Target, RNA signal recognition particle (possibly a single domain of it): MKKNKENYVDGFLLVVPKEKVEEYKKMAEGAKKLWLQHGALDYKECIGEDLNPKPPEGAPEIPLPRSFIEAAGAKPDETVWFSFIVFESRKHRDQVNAKVMVDMEKEMKDFKDKSMPLDIGRVFYGGFKVEVGG

Starting binder, a 90-residue minibinder: MDEDEEELLEYLEKMLDILKRLVERLSRSSDEEERPALRFMFDFLFFFLEIFVDSLSSEDVSEEEREELEEIFEEAQEVYERYKRAVEEQ

The two are predicted to dock like this:
Amino acid sequence: MKKNKENYVDGFLLVVPKEKVEEYKKMAEGAKKLWLQHGALDYKECIGEDLNPKPPEGAPEIPLPRSFIEAAGAKPDETVWFSFIVFESRKHRDQVNAKVMVDMEKEMKDFKDKSMPLDIGRVFYGGFKVEVGG
Amino acid sequence: MDEDEEELLEYLEKMLDILKRLVERLSRSSDEEERPALRFMFDFLFFFLEIFVDSLSSEDVSEEEREELEEIFEEAQEVYERYKRAVEEQ
Repeated sequence: MKKNKENYVDGFLLVVPKEKVEEYKKMAEGAKKLWLQHGALDYKECIGEDLNPKPPEGAPEIPLPRSFIEAAGAKPDETVWFSFIVFESRKHRDQVNAKVMVDMEKEMKDFKDKSMPLDIGRVFYGGFKVEVGG
Repeated sequence: MDEDEEELLEYLEKMLDILKRLVERLSRSSDEEERPALRFMFDFLFFFLEIFVDSLSSEDVSEEEREELEEIFEEAQEVYERYKRAVEEQ
């Protein structure tokens, strides 16, 4: 019997230039297929929409949360993305990721047809153990 | 060794082979669109290879498996040095 739950998440914070959003979405659809077919439990690519909320005029002075725009270092012509992949466990995540990395070469069989919408040096990445879930 | 760890080790060797092929192709390419894609793919795979090697190095593995990991690590460093030269040279 399986007792596994959604217990591990890889998280990404990244920027995509506005003019490259459609190219990024196409790349992300391919990535979604790869991760899901190798056993990832969920895959989401989330474009930032309400990233600079402010209190109304006249509100009491309180500390404000810092923005994802600042965290990502996004410029006015860039979009911010919060993306994540859900796994059963750390081991499951490592196994799935290794399989995806090997199959990634097949997805890039013709590099001339693919634009590079990402700068890896600006990507935040890490694994997170789910401590409270549902 | 656990089957999951042996399987991951096998995939690390496959990833190393892919990295070698990417360096060879990068060394021969002058295409403005191909070169950045090859560098992106190399950086992406190399980053994960290093993470997986480090993860397995923290496990209780047999002496034979540890020697294999050390060989992968050393070979990856050699491939990385070739990669750096391919990026810097035209």

All structures and binding effects described here were predicted by computation, not measured.

## Mutant 1

With M15->F + F40->V, predicted affinity was lower than that of the parent, the best design so far and at this point the starting binder. Position 15, on helix 1, packed on target M101 either way. On helix 2, F40 had reached target M27, M116, L118 and I120, whereas valine kept only M116. The short side chain probably underfilled this hydrophobic patch, although neither swap was tested alone.

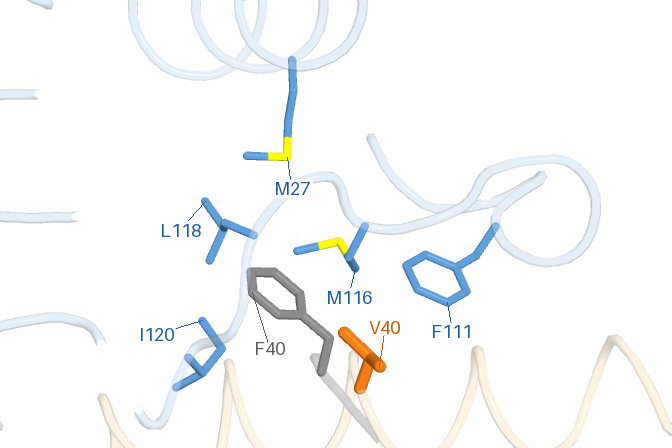
F40->V near target M27, F111, M116, L118 and I120, with the old side chain gray, the new one orange and target residues blue. Only one of the repeated predictions is pictured each time, with dashes for its possible hydrogen bonds; only those that persist from model to model count as bonds in the text.

## Mutant 2

Under Y11->W + R21->E, interaction with the target was predicted to be disfavoured. Tryptophan covered the same target residues as tyrosine, A98, K99 and V102, so its bulk reached nothing new. Reversing the charge at binder position 21 removed a salt bridge to target E105. Either helix 1 swap could have been responsible.

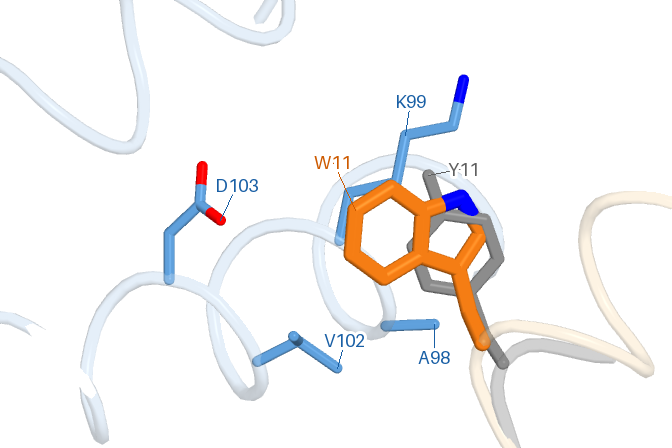
Y11->W beside target A98, K99, V102 and D103.

## Mutant 3

Modelled binding after L8->R + R25->F + D43->L was far weaker. In the parent, L8 had grazed target D94 and A98, R25 had rested on target F111, and D43 had just reached target I120. The mutant could not be placed reliably on the target, so there were no new contacts to explain the loss.

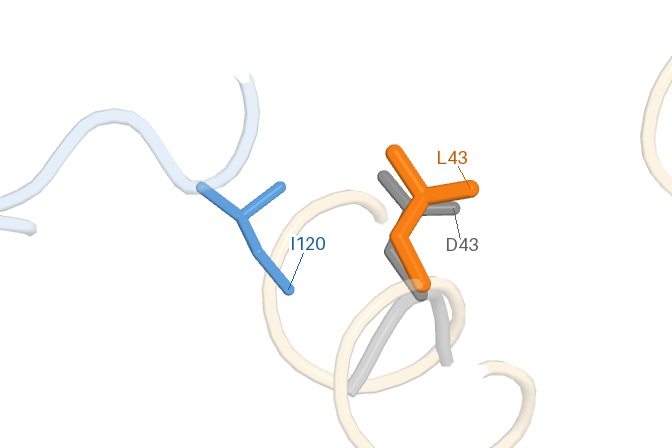
D43->L with target I120.

## Mutant 4

The computed verdict on E7->D + A37->R + F40->M was that binding worsened. Aspartate, one carbon shorter than glutamate, lost the salt bridge from binder position 7 to target K99. R37 lay against target K112 instead of F111. M40 held target M116 and I120 but released M27 and L118. As with valine, replacing the ring shrank the contact patch, a plausible part of the loss.

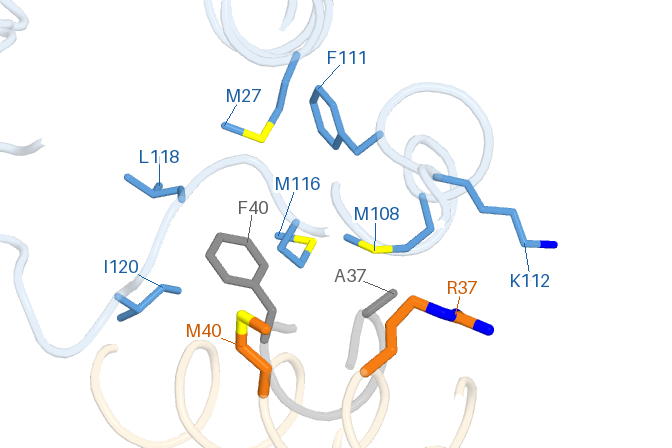
F40->M and A37->R among target M27, M108, F111, K112, M116, L118 and I120.

## Mutant 5

In the L22->F + F44->R + S55->Y mutant, predicted recognition of the target was poorer than in the parent. Binder L22 had packed on target F111, F44 on target M101, M104 and I120, and S55 had skimmed target R90 and D94. No dependable binding mode emerged. Burying a charge among the nonpolar neighbours of F44 would be costly, but that explanation remained an inference.

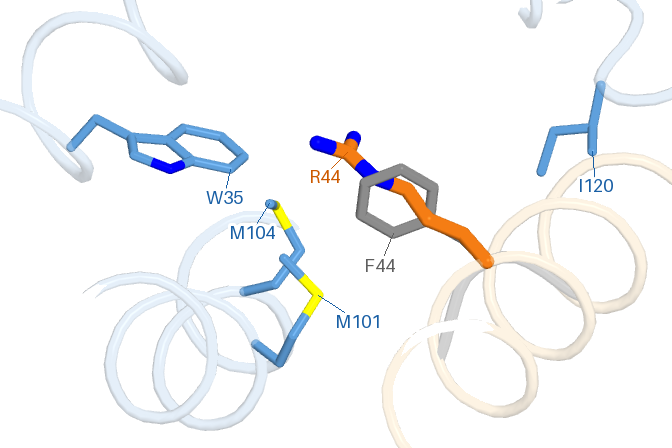
F44->R, laid onto the parent's pose, with target W35, M101, M104 and I120.

## Mutant 6

D2->E + I51->F + F52->V was expected to weaken binding. Binder position 2 lost its salt bridge to target K91. F51 packed on target Y125, which isoleucine had only brushed, but V52 merely grazed target A98, where phenylalanine had covered both N97 and A98. The added aromatic contact apparently did not offset the losses.

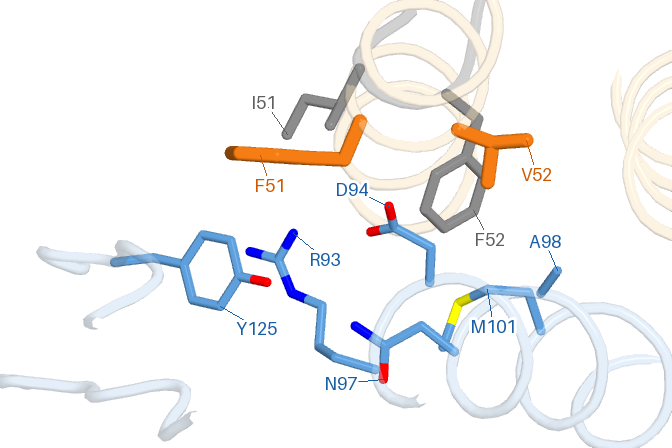
F52->V and I51->F near target R93, D94, N97, A98, M101 and Y125.

## Mutant 7

The computed affinity of L22->A + E34->I seemed about equal to the parent's, and the parent was retained. Binder L22 had packed on target F111 and E34 had touched it lightly, while neither replacement held a lasting contact. These approaches to F111 therefore appeared to contribute little.

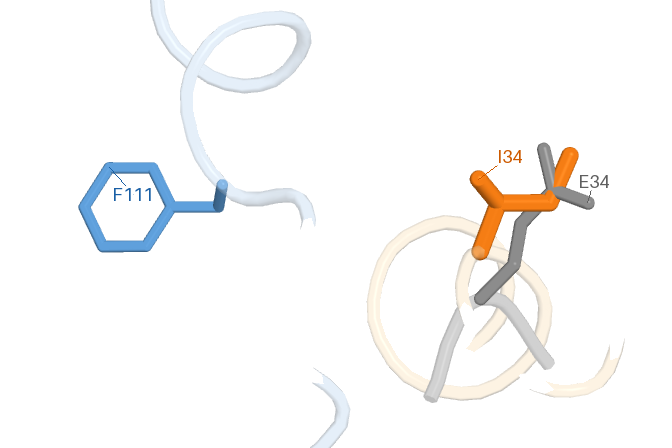
E34->I with target F111.

## Mutant 8

With L45->H + E59->Y, the prediction favoured interaction with the target, and this mutant became the parent. On helix 2, L45 had scarcely reached target M101. Histidine hydrogen-bonded to that residue's backbone and packed on target E105. In the binder loop, where E59 had made no stable contact, tyrosine lay against target K91 and hydrogen-bonded to D94. Both new side chains combine a ring with a polar group, which may have suited these partly polar sites.

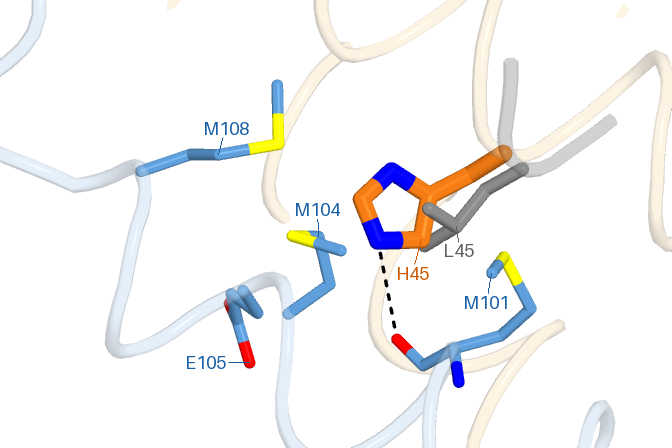
L45->H beside target M101, M104, E105 and M108.

## Mutant 9

Predicted binding after I18->V + F48->Y was about the same, so neither swap was kept. The smaller V18 stayed on target E105 but lost V102. Y48 preserved the ring contacts with target M101 and Y125 and added N97. Either both swaps mattered little, or their effects cancelled.

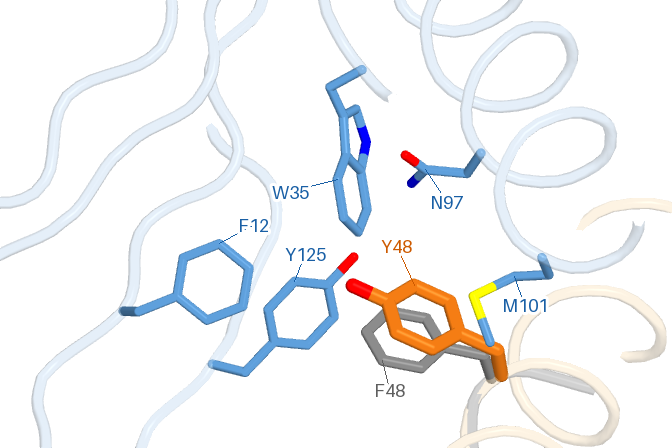
F48->Y among target F12, W35, N97, M101 and Y125.

## Mutant 10

For Y11->L + E33->L, the modelled verdict was improved binding, and both swaps were carried forward. L11 covered target A98, K99 and V102 just as tyrosine had, so an aromatic ring seemed unnecessary. Binder position 33 exchanged a faint touch on target K112 and D113 for one on K114. Elsewhere, binder E7 regained its salt bridge to target K99, and binder L38 and M41 regained packing on target F111 and M104, respectively. The gain may thus have been indirect.

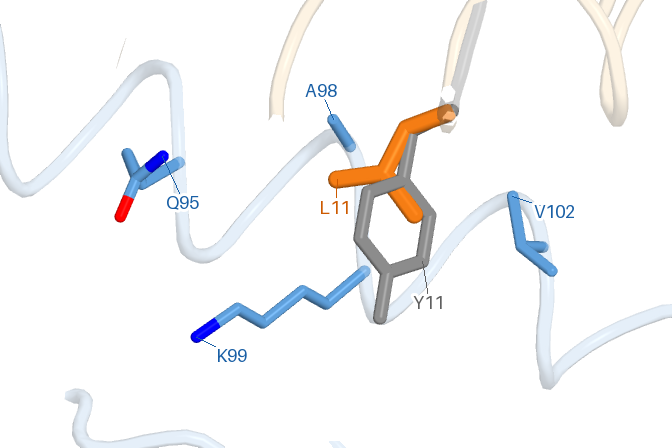
Y11->L beside target Q95, A98, K99 and V102.

## Mutant 11

The I18->L + A37->E + M41->W mutant was predicted to recognize the target less well than the parent. L18 lost target V102, and W41 only matched the contacts of methionine with target M104, M108 and F111. A37 had packed on target F111 and M116. Glutamate instead met target K112 and hydrogen-bonded to the backbone of D113, but sat near that residue's negative charge. Repulsion and lost nonpolar packing may have outweighed the new bond.

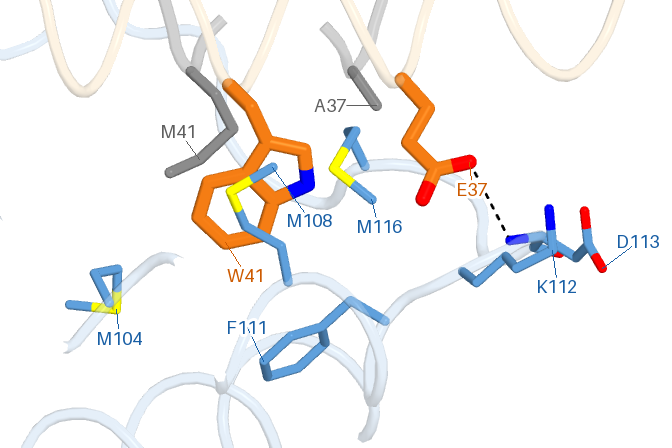
M41->W and A37->E near target M104, M108, F111, K112, D113 and M116.

## Mutant 12

F52->L was computed to strengthen binding and gave the next parent. Phenylalanine had packed on target N97, A98 and M101. Leucine settled on target D94 and A98, while binder F48 picked up target N97. This lone swap suggested that a medium aliphatic side chain fitted the target helix better than a ring. The valine tried earlier had perhaps been too short.

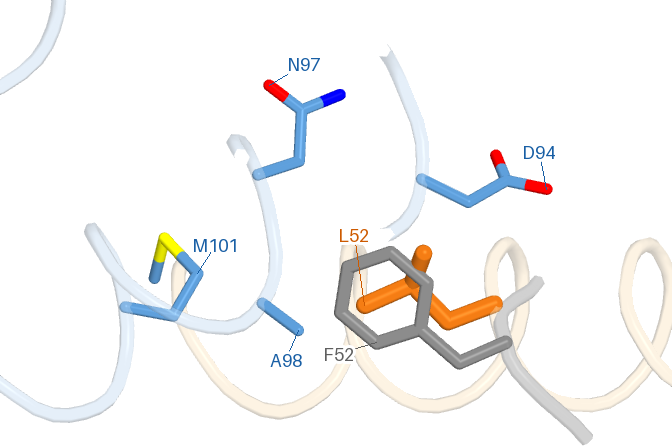
F52->L beside target D94, N97, A98 and M101.

## Mutant 13

With D43->E, predicted affinity appeared level with the parent's, and the swap was dropped. Both acids made only glancing contact with target I120. The extra carbon preserved the charge and found no new partner.

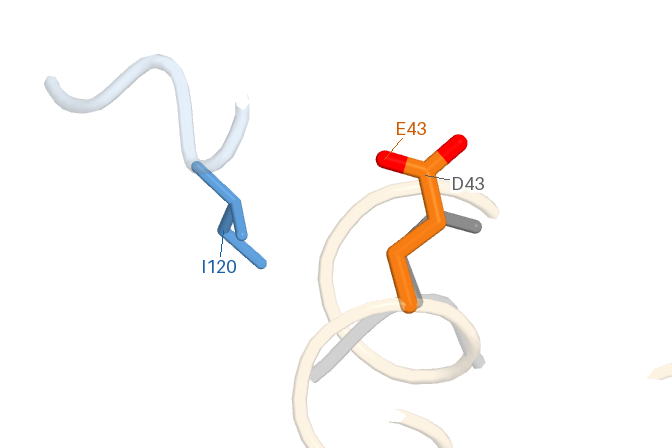
D43->E with target I120.

## Mutant 14

Under R21->E alone, modelled interaction was essentially unaffected, and the parent stayed. The salt bridge to target E105 disappeared, but binder R25, one helical turn along, took it over and may have compensated. This hinted that Y11->W had caused the loss in mutant 2, although the parents differed.

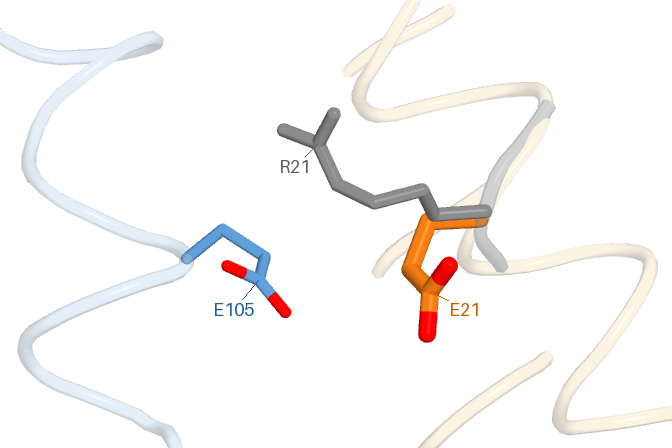
R21->E with target E105.

## Mutant 15

Computed binding after D4->T was much the same, so D4 remained. Aspartate had both packed on and hydrogen-bonded to target Q95, while threonine only packed. Hydrogen bonds near the end of a helix often compete with water, which could explain their small value here.

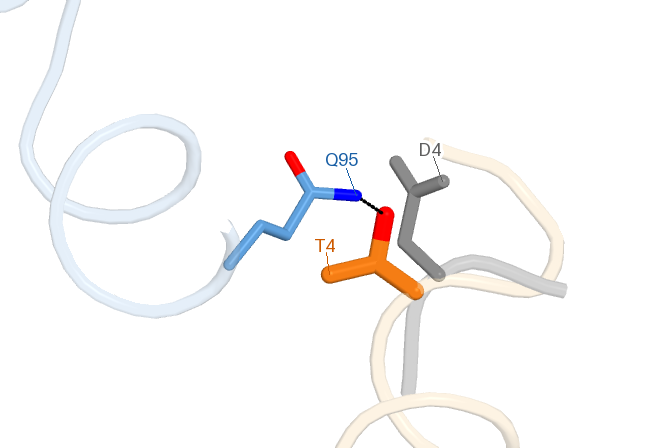
D4->T with target Q95.

## Mutant 16

The predicted verdict on L38->Y was steady binding, and the swap was not adopted. Leucine had packed on target F111, but tyrosine found no lasting partner. Meanwhile binder L22 reached target M108 and binder R25 paired with target E105, possibly making up the difference.

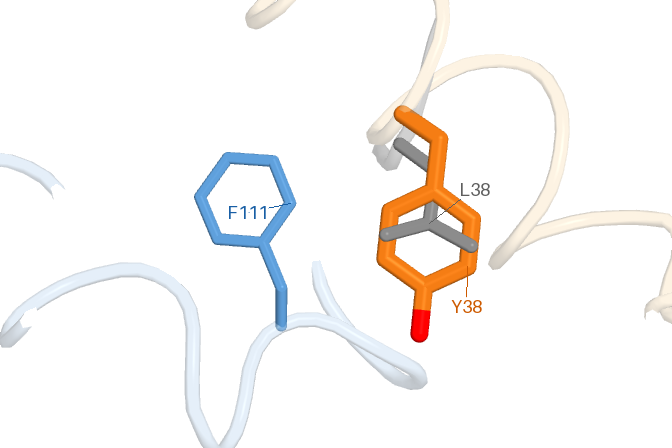
L38->Y with target F111.

## Mutant 17

In the H45->W + Y59->N mutant, modelled recognition fell below the parent's. W45 kept the hydrogen bond to the target M101 backbone and extended its packing from M101 and M104 to E105 and M108. However, binder M41 lost target M104 and binder I18 lost target V102, perhaps through crowding. N59 also gave up the contacts of tyrosine with target K91 and D94, so the cause was ambiguous.

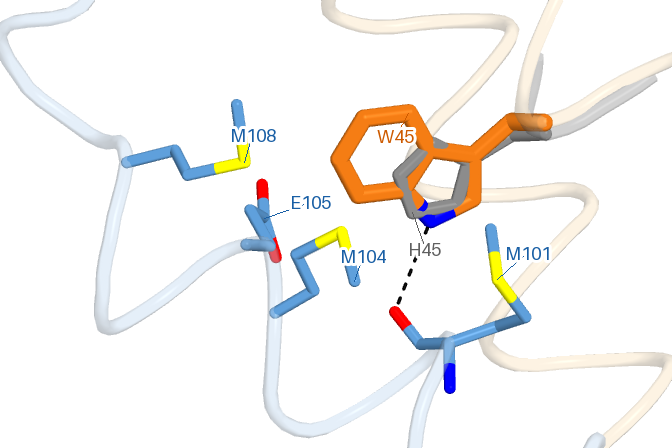
H45->W beside target M101, M104, E105 and M108.

## Mutant 18

Y59->F was expected to leave binding roughly unchanged, and tyrosine was retained. Without the hydroxyl, the hydrogen bond to target D94 faded to a light touch, and packing on target K91 was lost. Those contacts thus seemed dispensable. That pointed toward position 45 in mutants 8 and 17, though the ring at 59 might still have mattered.

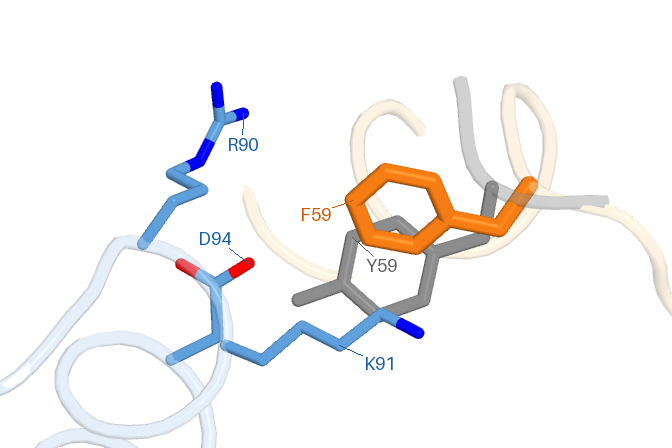
Y59->F near target R90, K91 and D94.

## Mutant 19

Predicted affinity with M15->I + P36->G + M41->F was higher than the parent's, and all three swaps were kept. I15 still packed on target A98 and M101, and F41 on target M104, M108 and F111. G36 just reached target M116, which proline had not contacted. Stiffer side chains may have fitted the same surfaces more snugly, and removing proline may have relaxed helix 2, but the largely unchanged contacts did not settle the cause.

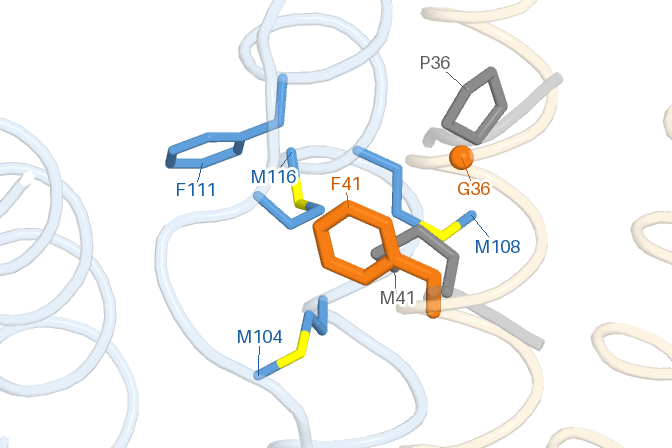
M41->F and P36->G near target M104, M108, F111 and M116.

## What the target wants

Mutant 19 was the best design overall, with a confidently modelled interface and far better predicted binding than the starting binder.

Final sequence: MDEDEEELLELLEKILDILKRLVERLSRSSDELERGALRFFFDFHFFFLEILVDSLSSYDVSEEEREELEEIFEEAQEVYERYKRAVEEQ

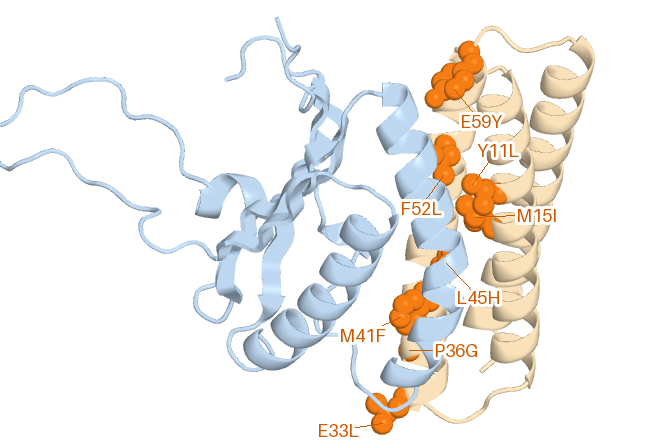
The whole final complex, with the target pale blue, the binder pale orange and side chains that differ from the start as orange spheres.

The predictions favoured an aromatic face on binder helix 2. F40 covered target M27, M116, L118 and I120, F41 met target M104, M108 and F111, and F44 lay on target W35, M101, M104 and I120. Binder F47 and F48 met target Y125, with F48 also reaching F12, N97 and M101.

Along the target helix from D94 to E105, the models preferred medium aliphatic side chains at binder positions 11, 15, 18 and 52, with only L52 shown to help on its own. Histidine at 45 supplied a hydrogen bond to the target M101 backbone, and either tyrosine or phenylalanine served at 59. The polar contacts of binder D4, R21 and Y59 were individually expendable.

The predictions argued against replacing the ring at binder position 40, placing a charge at 37 or 44, shrinking 52 to valine, or putting tryptophan at 11, 41 or 45. Each of these warnings came from a mutant with several swaps and was therefore tentative.